Designing a minibinder against a Prosthecobacter excisionase family protein

The target was an excisionase family DNA binding protein from Prosthecobacter, possibly just one domain of it. The site combined a largely hydrophobic helical surface with neighbouring strands and a short loop.

Target sequence: MPTTDHPIVPTQSDVLLAQKSYRILGKLSEGRDAPMGIKIGGQEVEIPGVLCGILFDALAKVAEGKGVALKSIEEEVSPQEAAELLNVSRPFAARLFDEGAFPSRKVGSHRRALASEVIAYKEREKQARLKALEELAAYDQSLNLGIQ

Starting binder, 94 residues: SEAEEEFRRYLRERIEELRRIAEIEDPEERAREIRRVLEEILERGEEILGSHALLYILIFSVLRNKVESGRLDPQRDSGEMLRIMIEVAEELLR

The predicted pose of the binder on its target:
């Protein structure tokens, strides 16, 4: 059987339970990405924080009545997979590979990059964009305050 | 389902028990009873609901983790813990 990258559509009862669970956990939870210990069948089991975050995101979507799909990310990604991670067109992602926006290598005729490096690039660009917007807003405020 | 209705009945009984625990004057006894009820809800939820218990286990496990980490103390914070446990159970019964 293939992985569960096809959408799973919630039933009405799934939606109602997710709504209750999301409300309760939102009141109780101190952090979405903290590891969580649970006890099942008399055994203590620890759930990694990254999976807790995915669970909370899935609960939120199901509570809205939306379908969900889980996609795994390989340790290395192609330009197409990088485009999906970056939410850009494939030609744009291919250009990022060519320009060396992040470390990459060739395996035969195919280009590969660590998913972690592509994600780090995404975060750098996001932070640079936010900083540029903050600087523009500060400049606009100085112009508005200063008739001088 | 029959299991869900049994668990709802169990939760109603626990709400009443938590209200009685709130009247215990000895803070050490009150704290022991709060801990006992929290552990019982986790165990009985799994027994009654089987494979459908996961979300209920997760919800009450958040409270248990706070107690084990010292972020909530059933003796020091008994009023807050009782309020939270009753509110969670009531929300689940809605």

The binder's third helix lay between the target's Leu17 to Leu28 helix and its Met36 to Ile40 strand, with the second and fourth helices at the edges. Each candidate carried one or two swaps in the binder and was compared with the parent sequence, meaning the best design up to then. All structures and binding changes here were computed by a model, not measured.

The first candidate changed Lys66 to Arg and Glu91 to Asp. Lys66 had touched target Leu28, hydrogen bonded to its backbone and paired with target Glu30, while Glu91 had paired with target Arg23 and rested on Ile24. By the model, this version was less likely to bind. No reliable pose emerged. Both charges were preserved, so side chain length or shape may have mattered at either position.

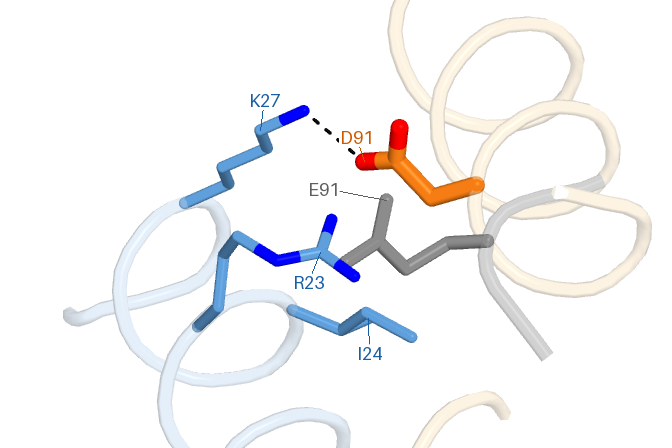
Glu91 to Asp near target Arg23, Ile24 and Lys27, with the old side chain gray, the new one orange and target residues blue. Each close-up shows one of several predicted models, with close polar atoms joined by dashes; the text counts only contacts that most of the models share.

Next came Ile59 to Leu with Arg64 to Ala. Ile59 had sat against target Ser21, Ile24 and Leu25, and Arg64 had formed a salt bridge with target Glu44 while lying near Lys39. The model rated the pair less likely to bind and could not place the binder with confidence. Either altered packing or the missing charge could have been responsible.

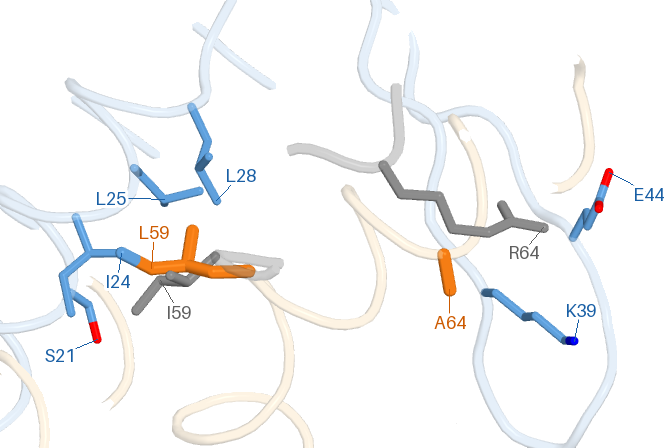
Ile59 to Leu and Arg64 to Ala, with target Ser21, Ile24, Leu25, Lys39 and Glu44.

Another candidate took Asn65 to Phe and Leu92 to Phe. Asn65 had hydrogen bonded to the backbone of target Gly37. Leu92 had leaned on target Ile24, its own backbone bonding to Lys20. Binding became far less likely in the prediction, with no dependable pose. Phe cannot supply Asn's side chain hydrogen bond, and either ring may have crowded the interface.

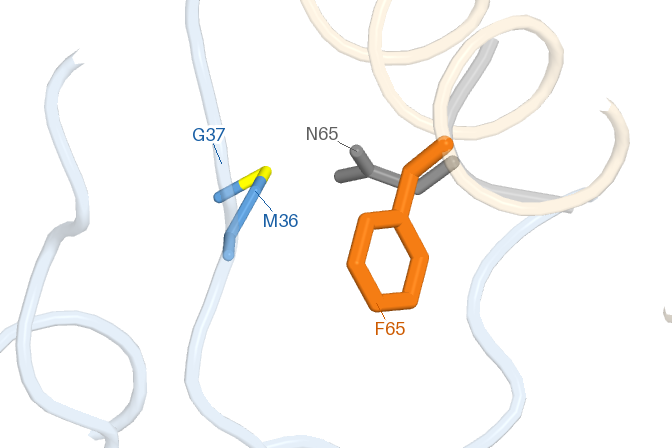
Asn65 to Phe, laid onto the parent's pose, beside target Met36 and Gly37.

Met81 to Gln altered a fourth-helix residue with no steady target contact. The model found this candidate more likely to bind, and it became the parent sequence. Gln81 made no steady contact either, but binder Ser61 gained a hydrogen bond to the backbone of target Lys39, and binder Leu58 left target Met36. The effect was presumably indirect, perhaps through how the helices settled.

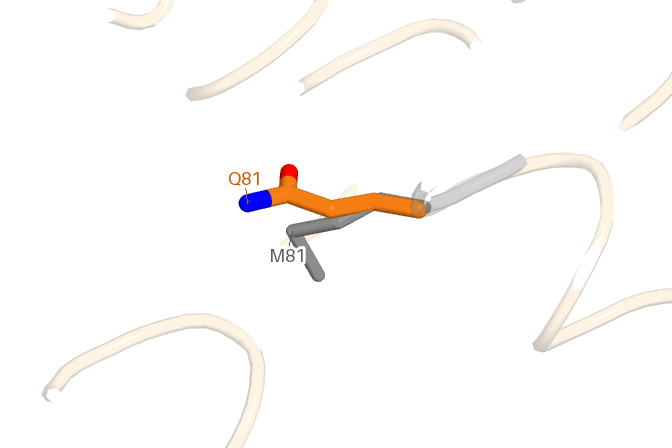
Met81 to Gln, with no target residue close enough to draw.

Lys66 to Trp then replaced the residue that had engaged target Leu28 and Glu30. This was far less likely to bind, by the model, and its placement was uncertain. A rigid, uncharged ring probably suited this edge poorly compared with a flexible lysine.

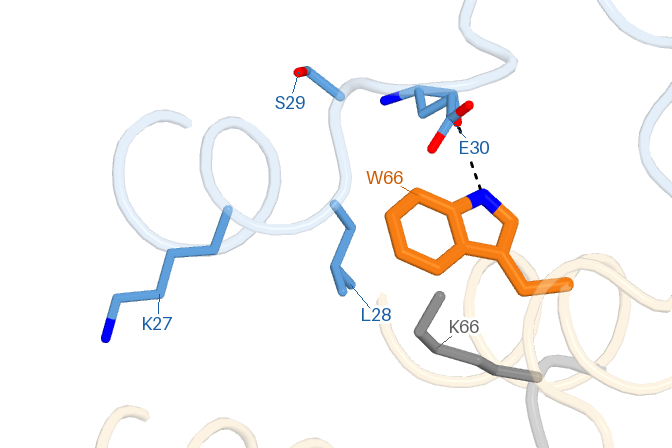
Lys66 to Trp near target Lys27, Leu28, Ser29 and Glu30.

Val62 to Gln was tried with Glu87 to Gln. Val62 had nestled against target Leu25, Leu28 and Met36, and Glu87 had paired with target Lys27. The prediction shifted toward more likely binding, so both swaps were carried forward. Gln62 gave up Leu25 but kept the other packing and hydrogen bonded to the backbone of target Gly37. Gln87 had no steady contact. Binder Leu55 also gained target Ser21, while binder Leu58 lost target Ile38. The new hydrogen bond was a plausible cause, though the swaps were not separated.

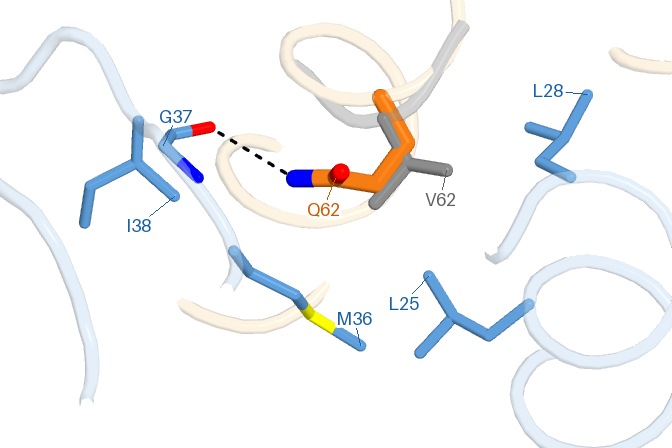
Val62 to Gln among target Leu25, Leu28, Met36, Gly37 and Ile38.

Gln62 to Met changed the side chain that now touched target Leu28, Met36 and Gly37. The model judged it far less likely to bind. Met62 packed against target Leu28, Ser29 and Met36 but lacked the Gly37 bond, and binder Ile59 lost target Ser21. Since valine had also lacked that bond, the inference was that a long side chain here needed a polar tip to fit well.

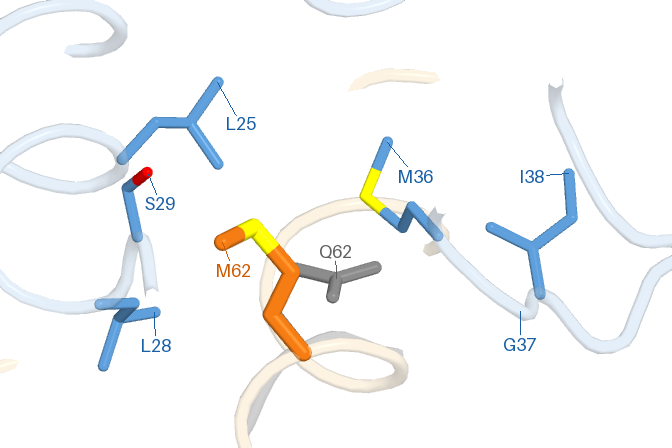
Gln62 to Met with target Leu28, Ser29, Met36 and Gly37.

The following candidate combined Gln62 to Val with Lys66 to Trp. Both old residues had touched target Leu28, with Gln62 also reaching Met36 and Gly37. It came out far less likely to bind in the model, without a trustworthy pose. Trp66 had already done similar harm alone, so the valine's share was unclear.

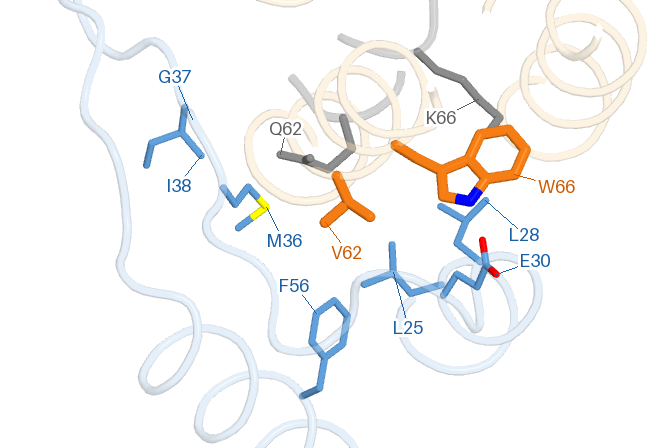
Gln62 to Val and Lys66 to Trp near target Leu28, Glu30, Met36 and Gly37.

Leu58 to Lys came with Val88 to Leu. Leu58 had been resting on target Leu25, and Val88 on target Ile24. Predicted binding was far less likely, and the model settled on no convincing arrangement. Burying a charge among hydrophobic residues is usually costly, although the larger Leu88 could also have interfered.

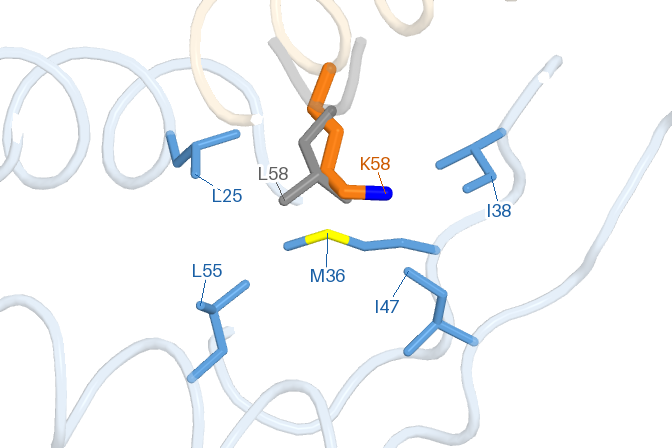
Leu58 to Lys, laid onto the parent's pose, among target Leu25, Met36, Ile38, Ile47 and Leu55.

Arg94 to Gln changed the binder's terminal residue, whose backbone had bonded to target Lys20 and whose charge lay near target Arg23. The modelled likelihood of binding stayed about the same, and the parent sequence was kept. Gln94 only grazed Lys20. Losing the bond may have offset relief from repulsion, or neither mattered much.

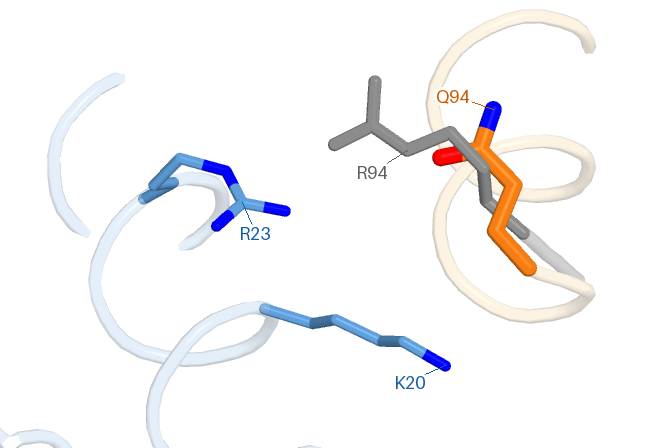
Arg94 to Gln beside target Lys20 and Arg23.

Leu58 to Ile was paired with Asp77 to Asn. Leu58 had touched target Leu25, whereas Asp77 had no steady partner on the target. By the model, this candidate was more likely to bind, and it took over as the parent sequence. Ile58 kept Leu25 and also reached target Ile47, Asn77 stayed off the interface, and binder Arg71 lost its salt bridge with target Glu30. Isoleucine's branching may have filled the hydrophobic patch better, but Asn77 could have contributed.

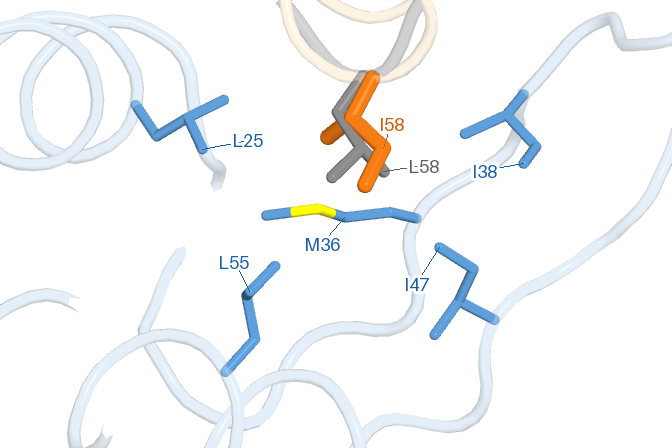
Leu58 to Ile among target Leu25, Met36, Ile38, Ile47 and Leu55.

Tyr56 to Met replaced a ring that had lain against target Leu17. The model made this one less likely to bind. Met56 held no steady contact, even though binder Ile57 and Ile58 picked up target Ile38 and Met36, respectively, and binder Arg64 moved away from target Lys39. The broad ring probably covered Leu17 in a way methionine could not.

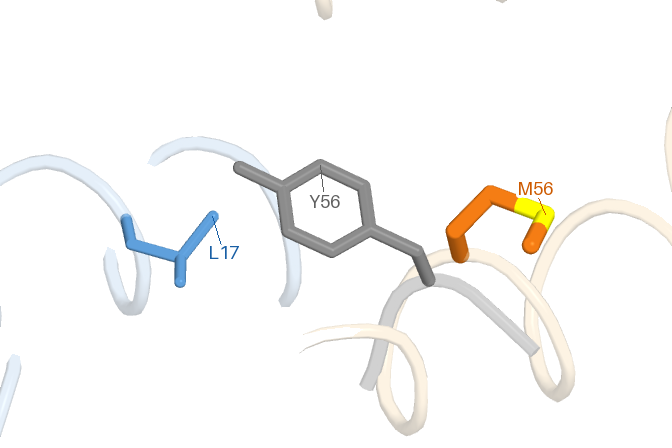
Tyr56 to Met next to target Leu17.

Then came Glu39 to Pro with Arg94 to Ser. Binder Glu39 had formed a salt bridge with target Lys39, and Arg94's backbone had bonded to target Lys20. Together they left the binder less likely to bind in the model. Ser94 kept the backbone bond, while Pro39 lost contact. Suspicion fell on the proline, which removed the charge and could have distorted the second helix.

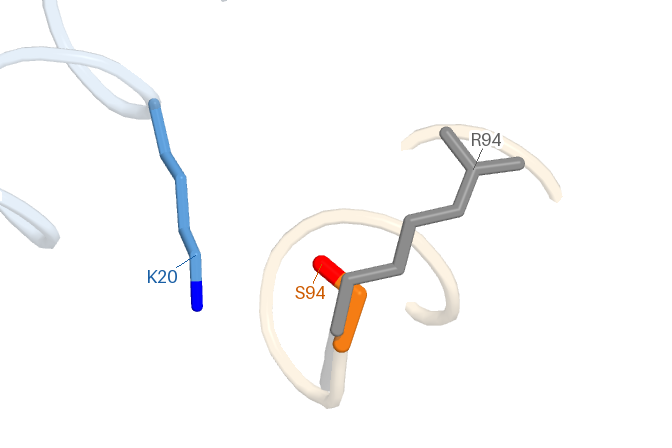
Arg94 to Ser beside target Lys20.

Leu92 to Phe was also tried alone, at the residue touching target Ile24 and Lys20. Binding was less likely, according to the model. Phe92 still met Ile24, but the backbone bond to Lys20 disappeared, suggesting that the ring displaced the end of the helix.

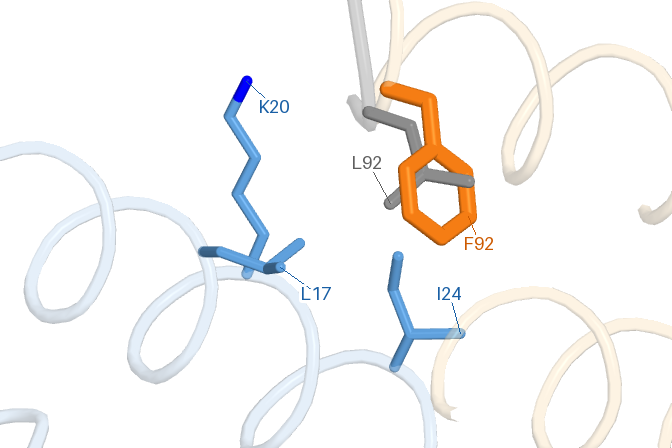
Leu92 to Phe near target Leu17, Lys20 and Ile24.

Glu39 to Phe and Leu92 to Arg replaced the binder's partners for target Lys39 and for target Ile24 and Lys20, respectively. The model considered this far less likely to bind and offered no firm pose. Phe could not form the salt bridge, and Arg would have brought positive charge near target Lys20 and Arg23, so either could have hurt.

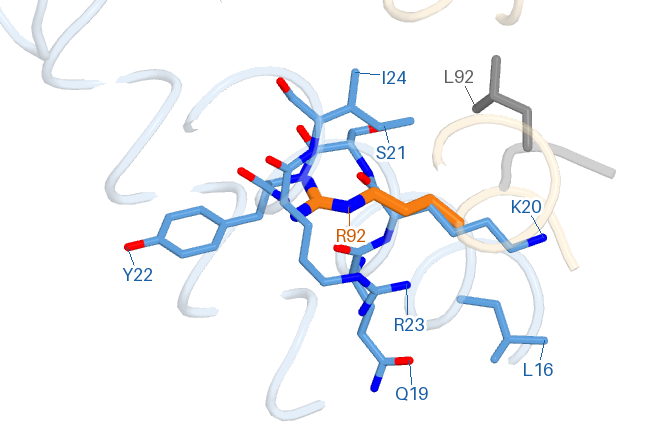
Leu92 to Arg, laid onto the parent's pose, near target Lys20, Arg23 and Ile24.

The best design overall carried Leu58 to Ile, Val62 to Gln, Asp77 to Asn, Met81 to Gln and Glu87 to Gln. By the model it was far more likely to bind than the start, with a confidently predicted interface.

Final binder: SEAEEEFRRYLRERIEELRRIAEIEDPEERAREIRRVLEEILERGEEILGSHALLYIIIFSQLRNKVESGRLDPQRNSGEQLRIMIQVAEELLR

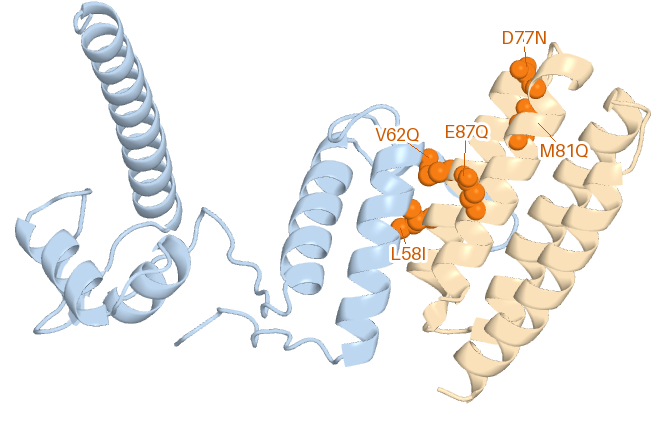
The final complex, with the target pale blue, the binder pale orange and side chains that differ from the start as orange spheres.

For this target, the predictions favored a hydrophobic third-helix face, with binder Leu55, Tyr56, Ile57, Ile58, Ile59 and Leu63 covering target Leu17, Ile24, Leu25, Leu28, Ile40 and Ile47. Beside it, polar binder Ser61, Gln62 and Asn65 bonded to the target's strand backbone at Gly37 and Lys39. Binder Val88 and Leu92 added aliphatic packing on target Ile24, and Lys66 lay against target Leu28. Around the rim, the favored design paired binder Glu39, Arg64 and Glu91 with target Lys39, Glu44 and Arg23, though none was tested alone. Off the interface, the model preferred Gln to Met at binder position 81.

The clearest things to avoid in the binder, by these predictions, were Met at 56 or 62, Trp at 66 and Phe at 92. Positive charge at 58 or 92, Phe at 65 and loss of Glu39 also looked unfavorable, but only on the evidence of paired swaps.